Researcher: The site on this bacterial HIT domain-containing protein mixes greasy helical side chains with basic ones, beside a short strand and an acidic loop. How does a minibinder cover the nonpolar surface while accommodating both kinds of charge?

The target is: MDCIFCEIAAGNIPAKKVFEDDDVIAFLDVNPASFGHTLVVPKQHVRNFMEADAATIGKVFGVASALGRVLQAKLGASGMNLLSNAGESAGQTVDHFHIHLIPRYDDRTQEALTLEFGPMDLDLDQVLAKIQH

The starting binder, of 84 residues, is: GVQKALDLIADKLGELTEENGHDRILAIAKKENKNLEVEQLEEEYSTFFVVELRNEKTGNYSIVAIYVWDHKTKKMSQKLRKFN

Predicted structure:
Amino acid sequence: MDCIFCEIAAGNIPAKKVFEDDDVIAFLDVNPASFGHTLVVPKQHVRNFMEADAATIGKVFGVASALGRVLQAKLGASGMNLLSNAGESAGQTVDHFHIHLIPRYDDRTQEALTLEFGPMDLDLDQVLAKIQH
Amino acid sequence: GVQKALDLIADKLGELTEENGHDRILAIAKKENKNLEVEQLEEEYSTFFVVELRNEKTGNYSIVAIYVWDHKTKKMSQKLRKFN
């Protein structure tokens, strides 16, 4: 057994399932960042969102989009974060593509996530030049 | 079964409204599988009809379809459908 998400998708490890079909499984994160933190995972093993083909990305995001709406309504969340981490520097710990749906609340006791974005002082023309060639 | 219920609901989407959606979706679903249930959820701009399947062994529910009534356009659409 090399991938815990493959084992969950195969039914070999139990999970608190929210949605499942032939291609996608969604289940509660056991280390939740908020009340209702849910993972949406393709059953096909691919390392991250950049390695998945377009059809897989579409199926996973379609499920995430629909579940996000229902989770927000059922749980009384006032917002939703969608995250997919690729690589250790982005915080990926399981090498199987997954989307985090993290419900957010006006009641801060329902969450343990903080997002802070500090601007960097960058020369955007130089950045763009590196991307273009 | 579940897939036949979802096929039948899809065929009726044009006839479904906010007022009849819960009862009609439930009637179609229950006829095909007794463990299907429907929950209606209100949001500011839409009404959701969430179809869930009860697992008899665990008593837990999972979502198999989501239909959305848009308050502005007054149309029902399928937001999500379980494929096998």

Modeller: It lays a four-stranded sheet against the helix, pairs backbone with the strand, and runs its tail along the loop. Every structure and binding effect here is computed, not measured. Each design is made from the incumbent, the best so far, and compared with it.

Researcher: Binder Val50, on the second strand, rests against target Val70. What does Val50Tyr do?

Modeller: It is predicted to weaken binding greatly. No reliable pose emerges, so I can only infer that a large phenol ring does not fit where a compact valine meets the helix.

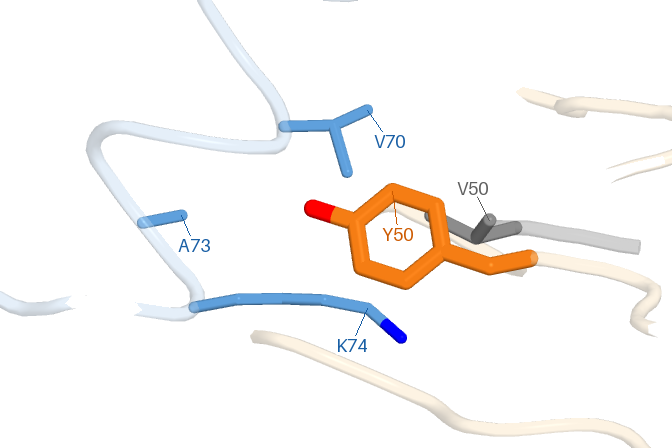
Val50Tyr near target Val70, Ala73 and Lys74, with the old side chain gray, the new one orange and target residues blue. In every panel, a dashed line is a polar contact in that particular model; the description keeps to bonds found in a majority of the models.

Researcher: Glu39, on the binder's first strand, forms a salt bridge with target Lys74. What about Glu39Arg?

Modeller: That is computed to be highly unfavorable, and the binder's placement becomes uncertain. Reversing the charge probably turns attraction to the lysine into repulsion.

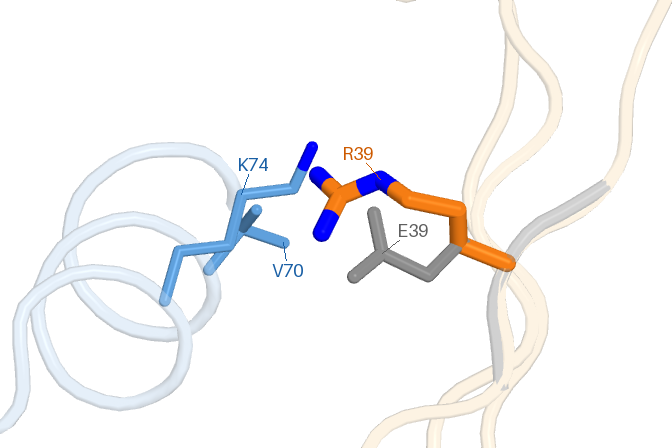
Glu39Arg laid onto the incumbent's pose, with target Val70 and Lys74.

Researcher: Suppose that same glutamate takes the edit Glu39Met, alongside Ile63Val. Ile63, on the binder's third strand, hydrogen-bonds backbone to backbone with target Val18.

Modeller: This design is predicted to bind far more weakly, with no dependable pose. Methionine cannot form a salt bridge, whereas valine retains the backbone groups needed for pairing. That casts suspicion on Glu39Met, but neither edit is isolated.

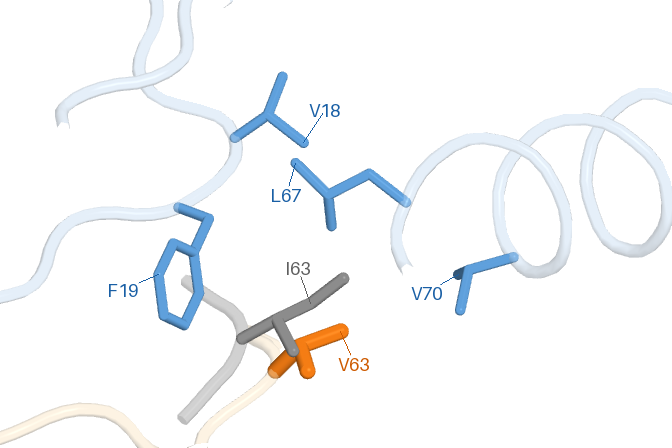
Ile63Val with target Val18, Phe19, Leu67 and Val70.

Researcher: Binder Glu52, on the second strand, also bridges to target Lys74. How does Glu39Trp with Glu52Tyr fare?

Modeller: The pair is predicted to impair binding severely. Its contacts cannot be trusted, but the aromatic rings plausibly crowd the lysine while depriving it of its acidic partners.

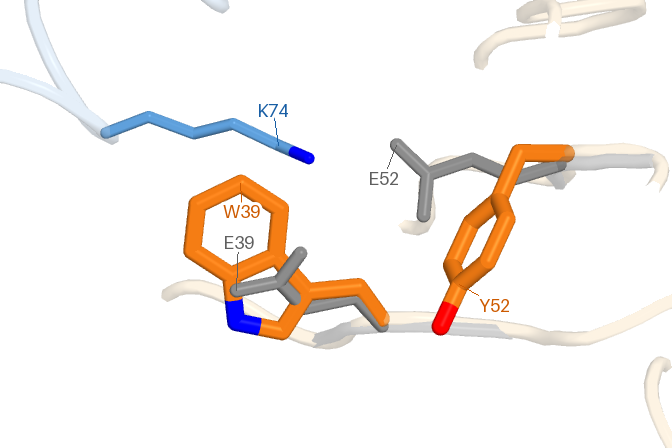
Glu39Trp and Glu52Tyr laid onto the incumbent's pose, with target Lys74.

Researcher: Take Leu41Tyr with Leu80Val. On the binder's first strand Leu41 lies against target Lys74, and on its fourth Leu80 touches target Phe19, Val63 and Ala66.

Modeller: Together they are computed to be unfavorable, and the complex has no convincing arrangement. Tyrosine may be too bulky, valine may be too short, or both. The starting design remains the incumbent.

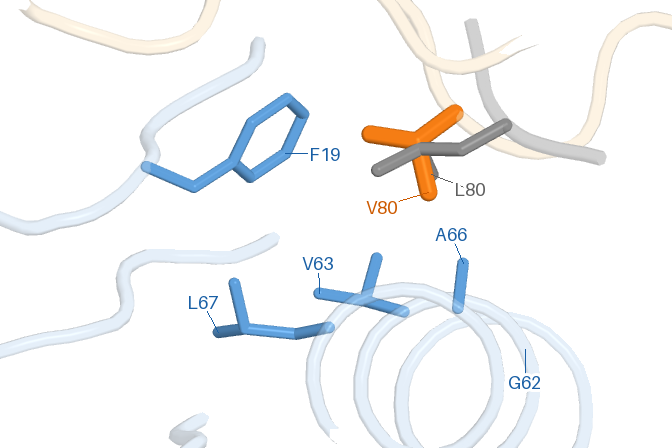
Leu80Val with target Phe19, Gly62, Val63, Ala66 and Leu67.

Researcher: In the binder's tail, the backbone of Phe83 hydrogen-bonds to target Asp21 and to the backbone of Asp22. What follows from Phe83His?

Modeller: It is predicted to strengthen binding greatly, and this design becomes the incumbent. Histidine keeps those bonds and also settles against Asp21. A polar ring that can donate hydrogen bonds, and sometimes carries positive charge, probably suits the acidic loop better than a phenyl group does.

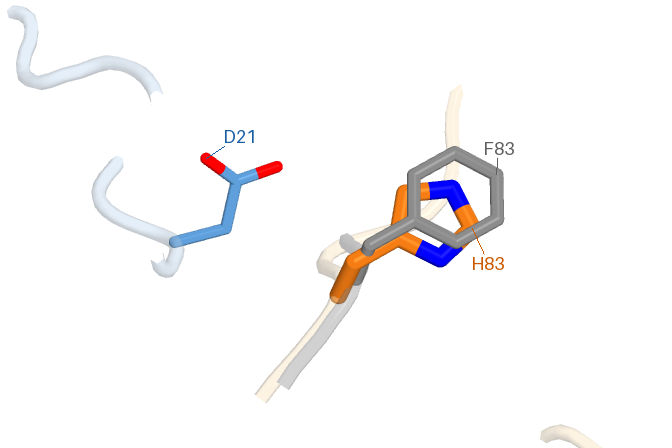
Phe83His beside target Asp21.

Researcher: In this incumbent, Phe48 on the binder's second strand leans on target Arg69. And Phe48Leu?

Modeller: The design is predicted to bind more tightly, so Leu48 is carried forward with His83. Leucine touches both Arg69 and Val70 on the target. Binder Ile63 also gains contact with Val70, and binder Val68 with Arg69, suggesting that the smaller side chain lets the sheet sit more snugly on the helix.

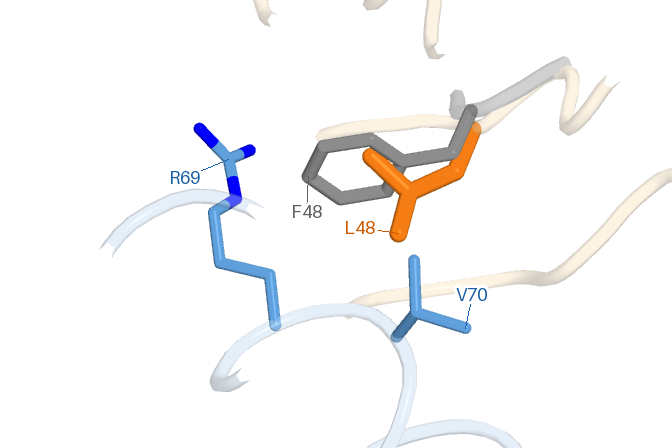
Phe48Leu with target Arg69 and Val70.

Researcher: Lys82, in the binder's tail, lies against target Phe19 and Asp21 and hydrogen-bonds to the Glu20 backbone. What does Lys82Val change?

Modeller: Predicted binding is about the same, and the incumbent stays. Valine keeps the packing but loses the hydrogen bond. Binder His83 stops packing against Asp21, while binder Asn84 takes up that contact and shifts its hydrogen bond to the backbone of target Asp22. These adjustments may offset one another.

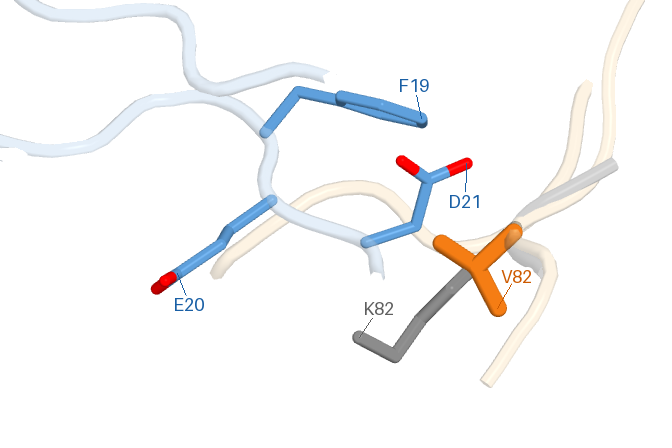
Lys82Val with target Phe19, Glu20 and Asp21.

Researcher: The binder's terminal Asn84 touches target Asp22 and hydrogen-bonds to it. How about Asn84Tyr?

Modeller: That edit is computed to be strongly unfavorable. Tyrosine only grazes Asp22, and the hydrogen bond disappears. Binder Ile63 trades target Val70 for Phe19, and binder Lys82 gains packing against target Glu20. The small amide seems to secure the tail to the acidic loop in a way the long phenol cannot.

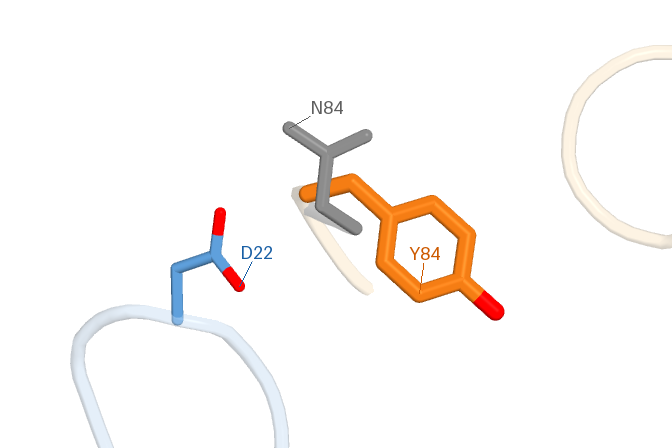
Asn84Tyr beside target Asp22.

Researcher: Consider Gln40Glu with His83Lys. Gln40, on the binder's first strand, has no persistent target contact, while His83 has its backbone bonds to the loop and its packing against target Asp21.

Modeller: The computed effect is roughly neutral, so neither is kept. Glu40 likewise finds no lasting partner. Lys83 preserves the histidine's contacts and adds a salt bridge to target Asp23, but sits near target Lys59, where repulsion might offset the gain.

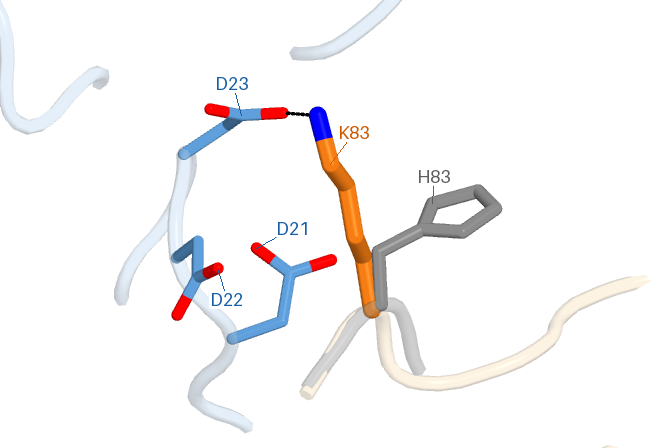
His83Lys with target Asp21, Asp22 and Asp23.

Researcher: And His83Arg alone, starting from those same loop contacts?

Modeller: Binding is predicted to be essentially unchanged, and histidine stays. Arginine retains the contacts and bridges to target Asp23. An exposed salt bridge often barely repays the cost of displacing water and ordering a flexible side chain, which may apply here.

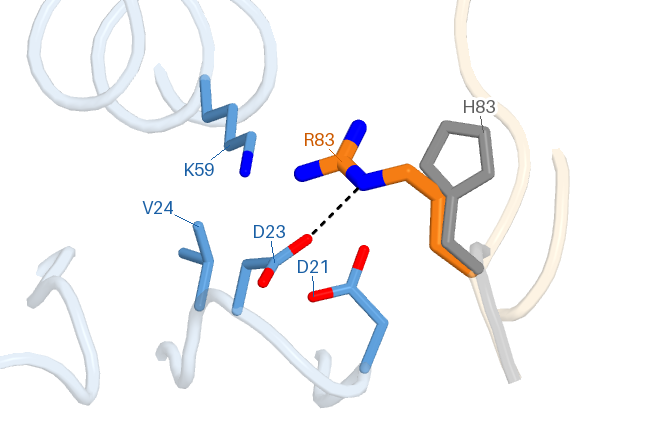
His83Arg with target Asp21, Asp23, Val24 and Lys59.

Researcher: What about Ser62Thr with Lys79Ile? Ser62, on the binder's third strand, just brushes target Val18 and Phe19. Lys79, on the fourth, hydrogen-bonds to target Ser65, touches it and Ala66, and lies near Arg69.

Modeller: The pair is predicted to improve binding, and both edits enter the incumbent. Thr62 rests against target Lys17 and Val18, and Ile79 against Ala66 and Arg69. Threonine's extra methyl may improve the fit, while isoleucine gives up a hydrogen bond but replaces a like-charge encounter with packing. Their shares of the gain cannot be separated.

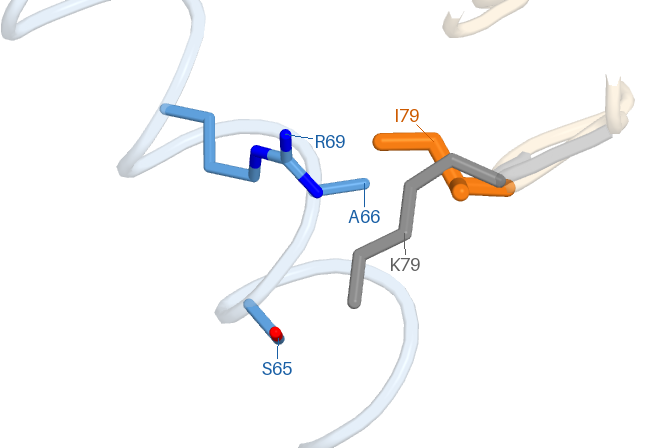
Lys79Ile with target Ser65, Ala66 and Arg69.

Researcher: Binder Leu80 still touches target Phe19, Val63 and Ala66. What happens with Leu80Ile?

Modeller: This design is predicted to bind more weakly. Isoleucine keeps Val63 and Ala66 but loses Phe19. Branching nearer the backbone probably reduces its reach toward the target strand. That would also fit the earlier design containing Leu80Val, though it carries another edit.

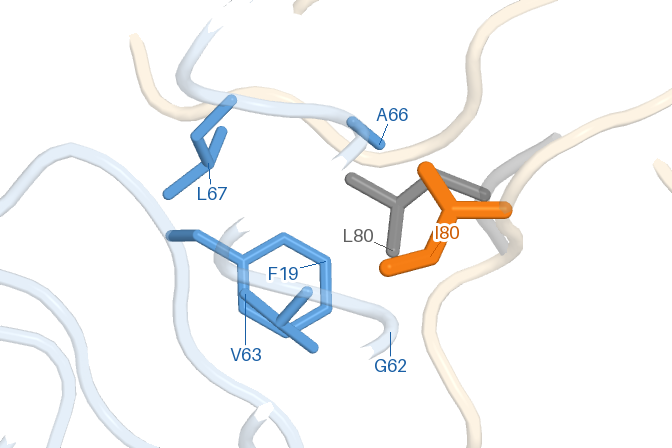
Leu80Ile with target Phe19, Gly62, Val63, Ala66 and Leu67.

Researcher: Binder Leu41 now lies against target Ala73 and Lys74. How does Leu41Asp fare?

Modeller: It is predicted to impair binding. Aspartate touches Lys74 and forms a salt bridge with it, but the Ala73 contact goes, as does the bridge from binder Glu39. The design apparently exchanges one charge partner for another while sacrificing nonpolar cover.

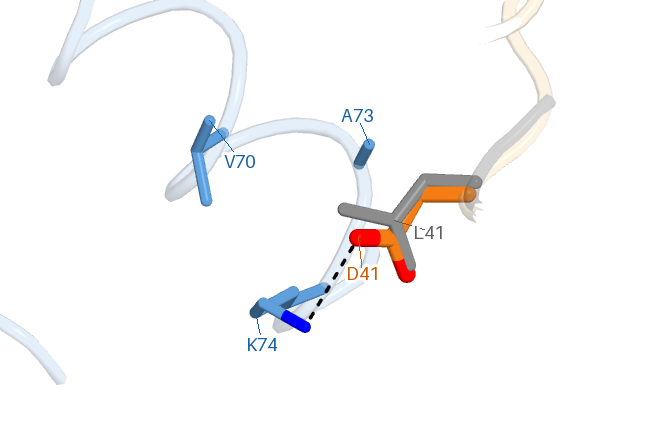
Leu41Asp with target Val70, Ala73 and Lys74.

Researcher: Take Glu52Ile with Lys82Leu. The glutamate bridges to target Lys74, and the binder's lysine touches target Phe19 and Asp21 while bonding to the Glu20 backbone.

Modeller: The combination is computed to be unfavorable. Ile52 makes no sustained contact, and Leu82 retains only Phe19. Binder His83 loses its packing against Asp21, Asn84 shifts its bond to the target's Asp22 backbone, and Leu41 gains target Val70. Since valine is tolerated at position 82, the lost salt bridge is a plausible cause, but leucine could contribute.

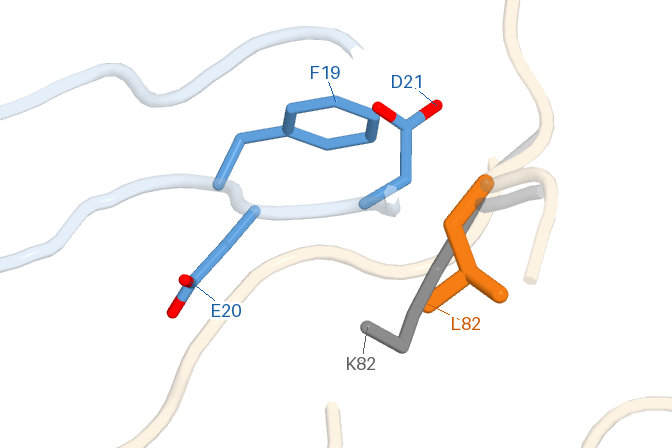
Lys82Leu with target Phe19, Glu20 and Asp21.

Researcher: Val68, on the binder's third strand, touches target Arg69, and His83 holds target Asp21 and Asp22. What does Val68Ser with His83Arg do?

Modeller: It leaves predicted binding about level, so the incumbent stands. Ser68 hydrogen-bonds to Arg69, perhaps compensating for the lost packing. Arg83 keeps the loop contacts, here without a bridge to Asp23. Target Val70 gains binder Leu41 as a neighbor and loses Ile63.

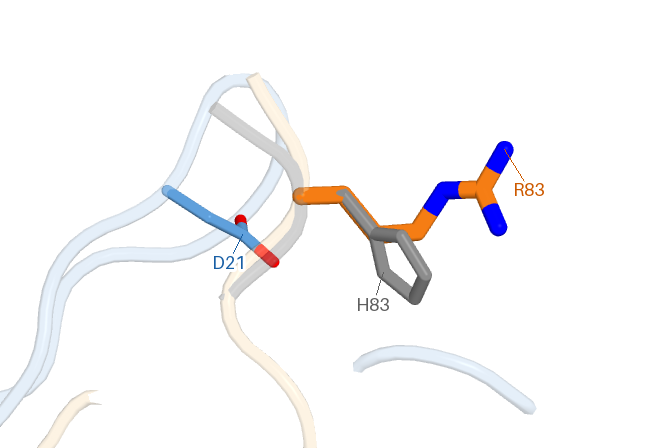
His83Arg beside target Asp21.

Researcher: Which design comes out best overall?

Modeller: The one carrying Phe48Leu, Ser62Thr, Lys79Ile and Phe83His. It is predicted to bind far more tightly than the start, and its interface is modelled with confidence.

Its sequence is: GVQKALDLIADKLGELTEENGHDRILAIAKKENKNLEVEQLEEEYSTLFVVELRNEKTGNYTIVAIYVWDHKTKKMSQILRKHN

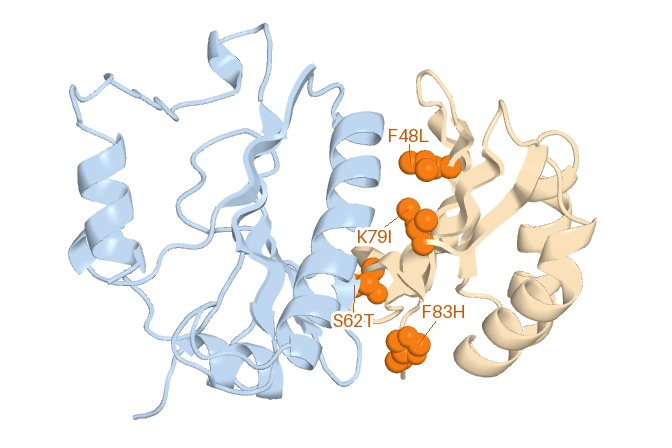
The whole final complex, with the target pale blue, the binder pale orange and side chains that differ from the start as orange spheres.

Researcher: So what does this target want from a binder?

Modeller: Over the target helix, the predictions favor aliphatic side chains: binder Leu41, Leu48, Val50, Ile66 and Ile79, with Leu80 reaching across to target Phe19. Binder Ile63 pairs its backbone with target Val18, next to Thr62, whose benefit is seen only together with Ile79.

Around that core, they favor acidic residues at binder positions 39 and 52 facing target Lys74, although the evidence for 52 comes from combined edits. At the acidic loop they favor Asn84 and a polar or basic residue at 83, where histidine, lysine and arginine fare similarly.

They disfavor bulky aromatics at 48, 50 and 84, phenylalanine at 83, a positive charge at 39, branching near the backbone at 80, and an acid at 41 that gives up packing to compete for an already paired lysine.